# Variants of a nanobody designed against Listeria thiol peroxidase

The target was thiol peroxidase from Listeria monocytogenes serotype 4b: MTQVTFKHNPVTLVGTERKVGDKAPNFTVVNRDLEEVTLHDYDGKVRLISVVPSIDTSVCSTQTRKFNEEASNLDNTVVLTISVDLPFAQKKWCAAEGLPNAITLSDHRDLSFGEAYGVVMKELRLLARSVFVVNAAGEIVYTEVVPEGSDHPNYEAAIEAAKKA

The starting binder was a nanobody of 124 residues: ELQLVESGGGLVQAGGSLTVSCAASGRTSDIIFMGWSRQAPGKERELVAGIINDEFIYYADSVKGRFTISRDNAKNTLYLQMNSLKPEDTAMYYCAADLDLRDFLDDGFDPDYWGQGTQVTVSG

Predicted starting complex, target first:
């Protein structure tokens, strides 16, 4: 049973926990234009999946900015930022932060991503802070579910994993 | 408009117990966060306990194991049971509420709705 905290208080994760070596499960999320997007829309690319509880908060904003600045320039690599924020809120955030090219995807309808990757925080009804790297062949090569959700992920380790993928 | 009114503050000896209450009225069905902050003289406000979505319970490290937060939704009333009180728990205790989680999820805590506060003084 995976245990994480948010502000040092326990939360319950729901969904299927994933490990390095797993075939990355598919998901269906919604982009800022209300179009469905799946994992397979990025087949053949290294996918750094950056998961945040809510994009419009300081740690989440930093996580999104850092990965987009440092990982989106890697060869054959895309950064996907996933949260349960409505697509409209994600769009406003991108415009306000000067990151119009950031790919933001909303898991608000079905929690398809959160269930498939085991990162739904039941009590908060948000996704746990986490990072997954999926290589071009569709295999998970990096997983991190941040133990204390108000802490930052390991940016260096995630970016290094994306480089080696 | 959502209104919050605290009661139950008072003077208590160190080691004692006290319960403070917060009655909510108005737009109570929209509340996502309800909690208690305290402000001691010369210090900044500190969130000490909160309830989110009626499921997630927050306690500051300084009060864990001693304070218990609860909410009676039928009465729209939030309670803070404070046990094993210490002189450093002396503060004005404010009820706070918010209609979303942004302030709680962020580093700063500045919810939209506040009560007038109730004084808790721990002597000895």
């Amino acid at each position: 049973m995976t245990q994480v905290t948010f502000k040092h208080n326990p939360v319950t994760l729901v969904g299927t926990e994933r490990k390095v070596g797993d075939k990355a499960p598919n998901f269906t999320v919604v982009n800022r234009d209300l179009e469905e997007v799946t994992l397979h829309d990025y087949d053949g690319k290294v996918r750094l999946i950056s998961v945040v509880p809510s994009i419009d908060t300081s740690v989440c904003s930093t996580q999104t900015r850092k990965f987009n600045e440092e990982a989106s320039n890697l060869d054959n690599t895309v950064v996907l930022t996933i949260s349960v924020d409505l697509p409209f809120a994600q769009k406003k955030w991108c415009a306000a932060e000067g990151l119009p090219n950031a790919i933001t995807l909303s898991d608000h309808r079905d929690l398809s991503f959160g269930e498939a990757y085991g990162v739904v925080m039941k009590e908060l009804r948000l996704l746990a802070r986490s990072v997954f790297v999926v290589n071009a062949a569709g295999e998970i090569v990096y997983t991190e579910v941040v133990p204390e959700g108000s802490d930052h992920p390991n940016y260096e380790a995630a970016i290094e994993a994306a480089k080696k993928a | 408009e959502l209104q919050l009114v605290e009661s139950g503050g008072g003077l208590v000896q160190a080691g004692g117990s006290l319960t403070v209450s917060c009655a909510a009225s108005g737009r109570t069905s929209d509340i996502i966060f309800m909690g208690w902050s305290r402000q001691a003289p010369g210090k900044e406000r500190e969130l000490v306990a909160g309830i989110i979505n009626d499921e997630f319970i927050y306690y500051a490290d300084s009060v864990k194991g001693r304070f218990t937060i609860s909410r009676d939704n039928a009465k729209n009333t939030l309670y803070l049971q404070m046990n094993s009180l210490k002189p450093e728990d002396t503060a004005m205790y404010y009820c706070a509420a918010d209609l979303d989680l942004r302030d709680f999820l962020d580093d700063g805590f500045d919810p939209d709705y506040w009560g007038q506060g109730t004084q808790v003084t721990v002597s000895g």

Residues are numbered sequentially along each chain, not by an antibody scheme. All structures and binding effects described here were computed, not measured.

The site comprised three stretches of the target: Phe6 to Val11, the region around Asp56 to Ser58, and Lys122 to Leu126. The nanobody's CDR2 loop bridged the first and last of these, while CDR3 reached all three. Each variant was built on and compared with the best design so far, called the parent.

## Ile52Val

Binder Ile52, in CDR2, packed against target Leu124. Shortening it to valine left predicted binding essentially unchanged, and the parent was kept. Valine still reached Leu124, suggesting that the extra methyl group was dispensable. Hydrogen bonds from binder Asn53 to the target's Leu124 backbone and from binder Asp61 to target His8 disappeared without evident cost.

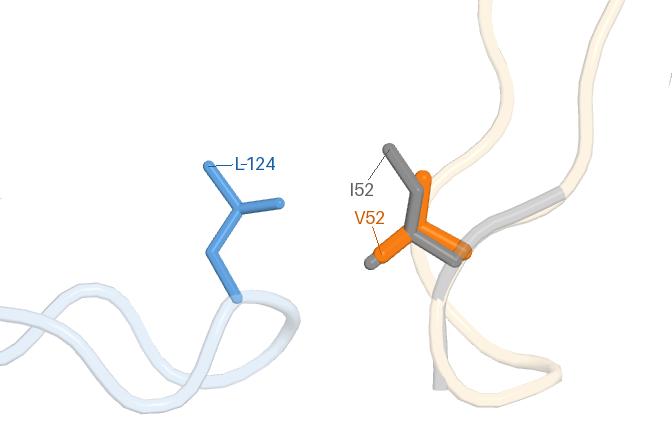
Ile52Val beside target Leu124, with the old side chain in gray, the new one in orange and the target in blue. These views use one predicted model apiece and draw its polar contacts as dashes; the discussion ignores those that don't recur across predictions.

## Glu55Lys

This edit reversed the charge of CDR2 Glu55, which rested against target Glu123. The predicted effect was strongly negative, and the edit was dropped. The nanobody could no longer be placed on the target with confidence. Lysine might have seemed a natural partner for Glu123, but target Lys122 and Arg125 lay nearby, so repulsion from them is a possible explanation.

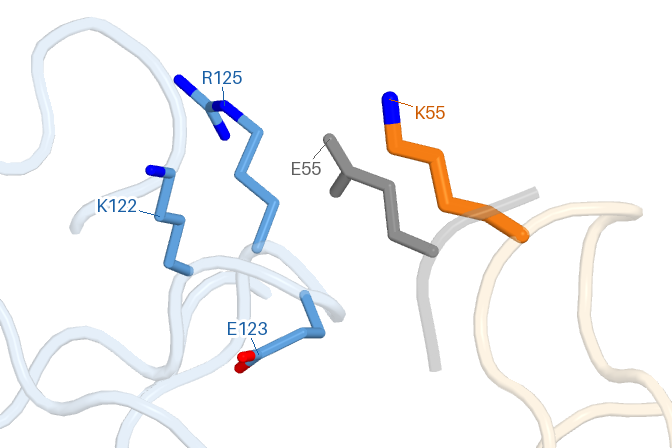
Glu55Lys with target Lys122, Glu123 and Arg125.

## Asp100Ser and Arg102Tyr

In CDR3, Asp100 had no stable target contact, whereas Arg102 formed a salt bridge with target Asp56. Replacing them with serine and tyrosine was predicted to diminish binding, so neither edit was kept.

Tyr102 hydrogen-bonded to the target's Asp56 backbone and lay against Thr57. In CDR2, Ile52 lost target Leu124, and Asn53 lost its contacts with target Leu124 and Arg125. The new interactions may not have repaid these losses and that of the salt bridge, although the two edits were not separated.

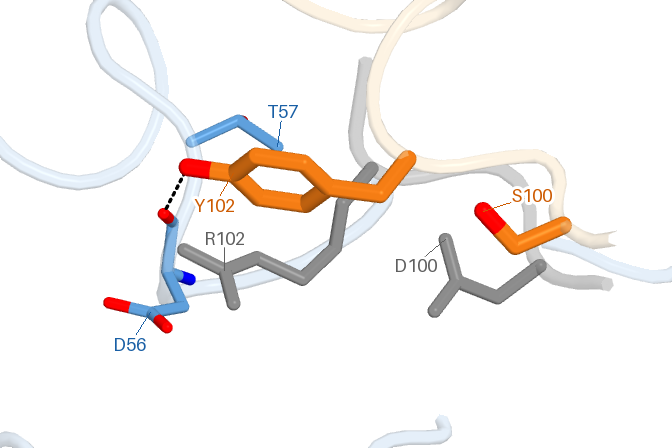
Arg102Tyr and Asp100Ser with target Asp56 and Thr57.

## Asp30Ser and Ile57Leu

Asp30, in CDR1, made no lasting contact with the target, and Ile57, in CDR2, only grazed target Asn9. With serine and leucine in their places, predicted binding was about the same, and the parent stayed. Neither new residue engaged the target any further. Binder Lys64 gained packing against target His8, to no apparent benefit.

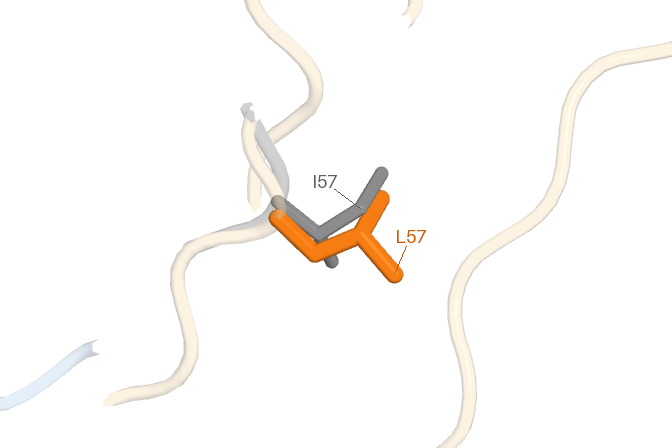
Ile57Leu, with no target residue near enough to be drawn.

## Ile52Val and Asp106Ser

This variant combined valine at binder position 52, beside target Leu124, with serine at CDR3 position 106. Asp106 had packed against target Thr57 and Ser58, hydrogen-bonded to both the side chain and backbone of Ser58, and bonded through its own backbone to target Lys7. The predicted effect was slightly positive, and the variant became the parent.

Val52 still touched Leu124, while Ser106 kept only the backbone bond to Lys7. The bond from binder Asp61 to target His8 was also lost, so the contacts did not explain the gain. Because Ile52Val alone had been neutral, Asp106Ser or the combination was the likelier source.

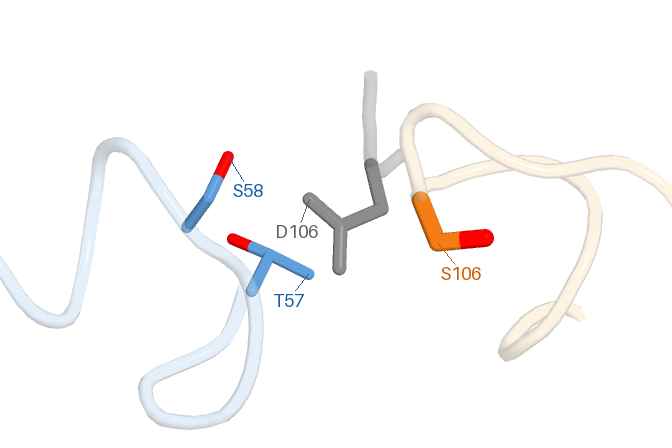
Asp106Ser with target Thr57 and Ser58.

## Tyr58Phe

The edit removed the hydroxyl from CDR2 Tyr58, which lay against target Lys7. Predicted binding was reduced, and tyrosine was retained. Phenylalanine packed against Lys7 as well, so no lost contact accounted for the result. The hydroxyl may have suited the polar surroundings of target Lys7 and Asn9 better than a bare ring did.

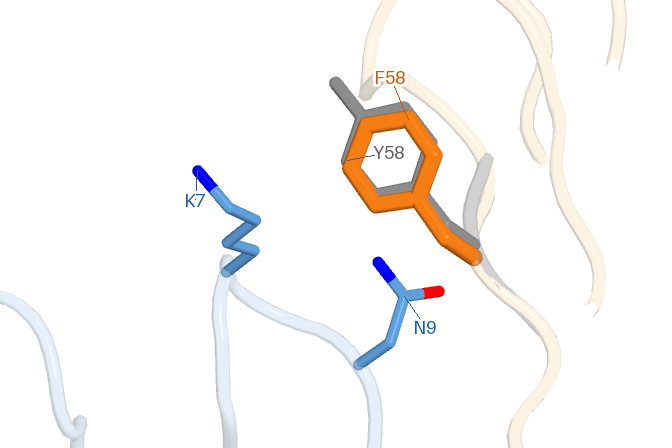
Tyr58Phe with target Lys7 and Asn9.

## Ile57Leu

Binder Ile57, in marginal contact with target Asn9, was changed to leucine on its own. The predicted effect was negligible, and the edit was not carried forward. Leucine brushed Asn9 just as lightly, as might be expected for an exchange of isomers at the edge of an interface.

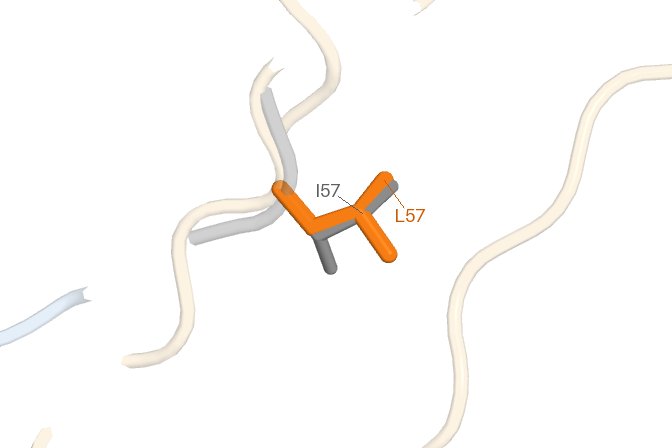
Ile57Leu, with no target residue within drawing range.

## Asp30Ser

This edit removed a negative charge from CDR1 at Asp30, which had no steady partner on the target. Predicted binding was effectively unchanged, and the parent stood. Ser30 also lacked a partner, which probably explained the indifference. The hydrogen bond between binder Asp61 and target His8 returned without a discernible gain.

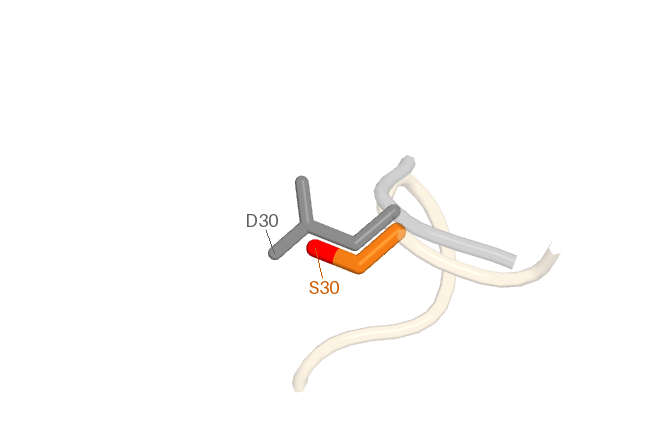
Asp30Ser, with no target residue close enough to show.

## Tyr59His and Ser106Asp

Histidine replaced CDR2 Tyr59, and aspartate returned to CDR3 position 106. Both old residues had hydrogen-bonded through their backbones, Tyr59 to target Asn9 and Ser106 to target Lys7. Together the edits left predicted binding about level, and neither was adopted.

Both backbone bonds survived, since such bonds need no particular side chain. Asp106 regained target Thr57 and Ser58, and binder Asp61 engaged target His8, but binder Asp107 lost its bond to Ser58. The adjacent aspartates may have competed for Ser58 here, although both had bonded to it in the starting design.

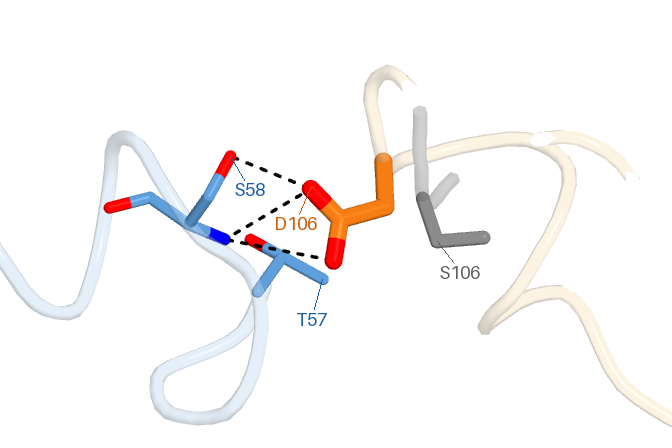
Ser106Asp with target Thr57 and Ser58.

## Leu99Phe and Asp103Ser

Two CDR3 residues without consistent target contacts, Leu99 and Asp103, became phenylalanine and serine. The pair was predicted to boost binding, and both edits entered the parent. Neither new residue made a stable target contact, so the effect was presumably indirect. The larger ring may have supported the loop, or removing an acid may have eased its approach to target Asp56. Neither edit was tested alone.

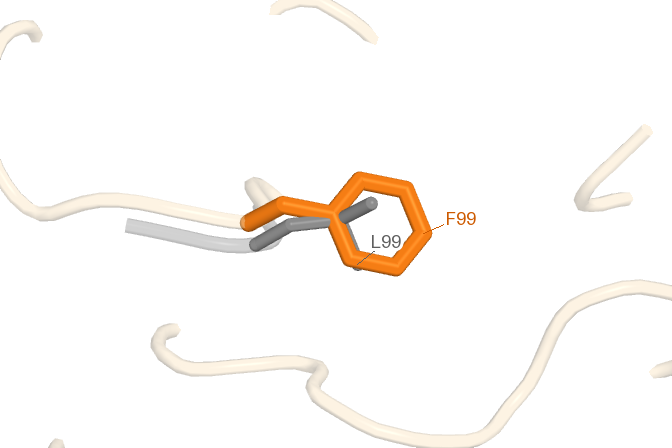
Leu99Phe, with no target residue near enough to appear.

## Arg102Glu and Phe104Glu

Glutamate replaced both Arg102 and Phe104 in CDR3. In this parent, Arg102 only skimmed target Asp56, while Phe104 packed against target Lys7 and bonded to it through the backbone. Predicted binding was sharply reduced, and the variant was discarded.

No reliable binding pose emerged. Plausibly, Glu102 repelled Asp56, while Glu104 removed an aromatic surface that had suited the hydrocarbon stem of Lys7. The share of each edit was unknown.

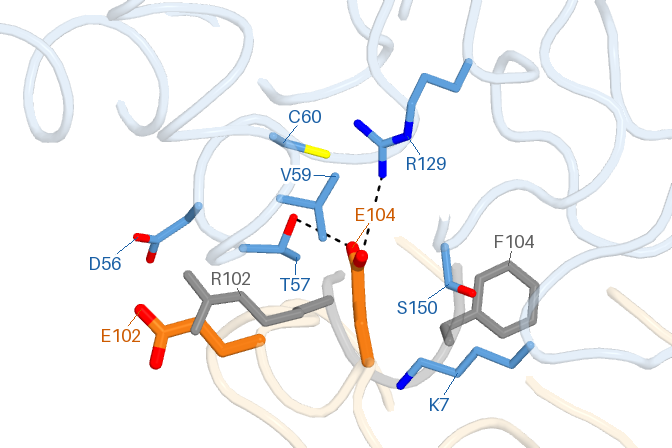
Phe104Glu and Arg102Glu, with the old binder laid onto the new pose, near target residues including Lys7, Asp56 and Thr57.

## Ser106Asn

Binder Ser106, by now in only faint contact with target Lys7, was enlarged to asparagine. The predicted effect was negative, and serine stayed.

Asn106 packed against target Thr57 and hydrogen-bonded to the Ser58 backbone. Binder Asp61, Phe104 and Leu105 also gained contacts, with target His8, Phe6 and Thr57 respectively. These additions did not explain the decline. One possibility is that seating the amide cost more in lost hydration or loop strain than it returned.

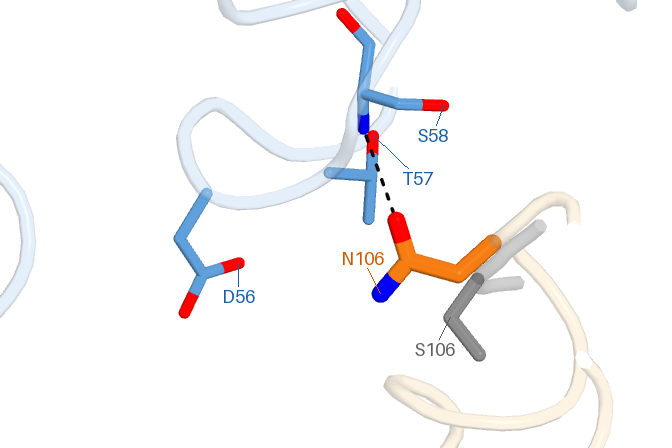
Ser106Asn with target Asp56, Thr57 and Ser58.

## Ile57Leu alongside Phe99 and Ser103

Binder Ile57, still at the fringe of target Asn9, was changed to leucine in the parent carrying Phe99 and Ser103. Predicted binding was slightly improved, and this variant became the parent. Leucine's contact with Asn9 remained marginal and offered no explanation. As the same edit had been neutral earlier, its small benefit may have depended on the surrounding sequence.

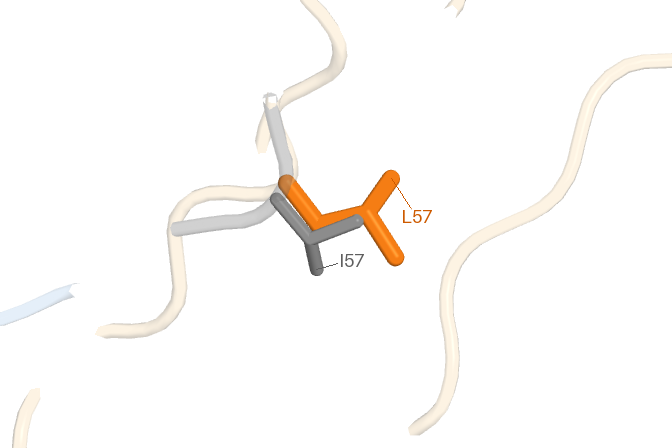
Ile57Leu, with no target residue close enough to be included.

## Asp107Glu and Phe109Asp

In CDR3, Asp107 hydrogen-bonded to target Ser58, and Phe109 had no persistent target contact. Changing them to glutamate and aspartate was predicted to diminish binding, and the parent was kept.

Glu107 made only glancing contact with Ser58, although binder Leu101 and Phe104 gained packing against target Leu126 and Phe6 respectively. The longer acid may have fitted the hydrogen bond poorly, or losing the ring at position 109 may have unsettled the loop.

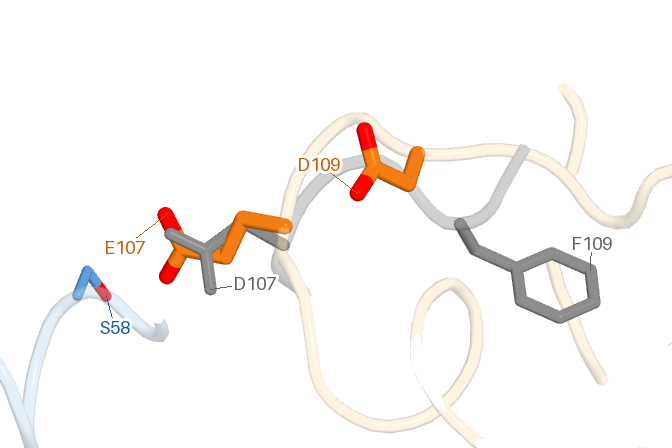
Asp107Glu and Phe109Asp with target Ser58.

## The final design

The best design carried Ile52Val, Ile57Leu, Leu99Phe, Asp103Ser and Asp106Ser. Its predicted binding was greatly improved over the start, and its interface was modelled with confidence.

Its sequence was: ELQLVESGGGLVQAGGSLTVSCAASGRTSDIIFMGWSRQAPGKERELVAGIVNDEFLYYADSVKGRFTISRDNAKNTLYLQMNSLKPEDTAMYYCAADFDLRSFLSDGFDPDYWGQGTQVTVSG

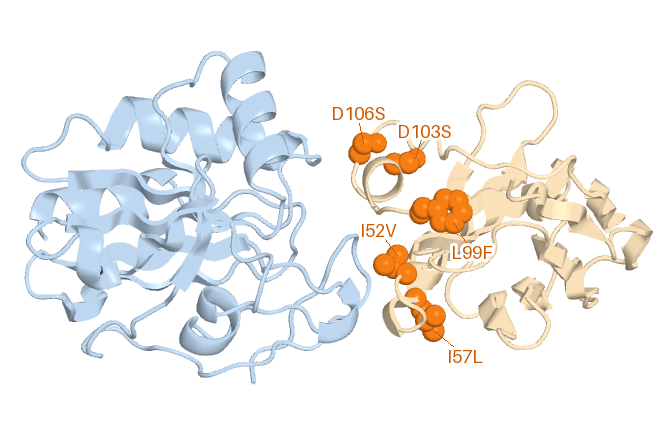
The final complex, with the target in pale blue, the binder in pale orange and side chains that differ from the start as orange spheres.

## What the predictions favored against this target

CDR2 carried much of the modelled interface. Binder Phe56, never varied, packed against target Phe6, Asn9, Val11, Glu123 and Leu124, while binder Asn53 bonded to the backbone of the last two. The predictions accepted valine or isoleucine at position 52 against target Leu124, and preferred tyrosine to phenylalanine at 58 against target Lys7. The binder's Tyr59 backbone and framework Lys64 added hydrogen bonds to target Asn9 and His8.

In CDR3, the favored arrangement placed Arg102 near target Asp56, aromatic Phe104 on target Lys7, hydrophobic Leu105 against target Phe6 and Leu126, and the short acid Asp107 at target Ser58. Support for positions 102, 104 and 107 came only from paired edits, and 105 was untested. Phe99 with Ser103 was favored as a pair, with weaker preferences for leucine at 57 and serine over aspartate at 106.

The predictions argued against lysine at 55 and glutamates at 102 and 104 together, and less strongly against asparagine at 106, Ser100 with Tyr102, and Glu107 with Asp109. Added contacts alone were a poor guide: the favored variants preserved the central packing and gained no new target contacts.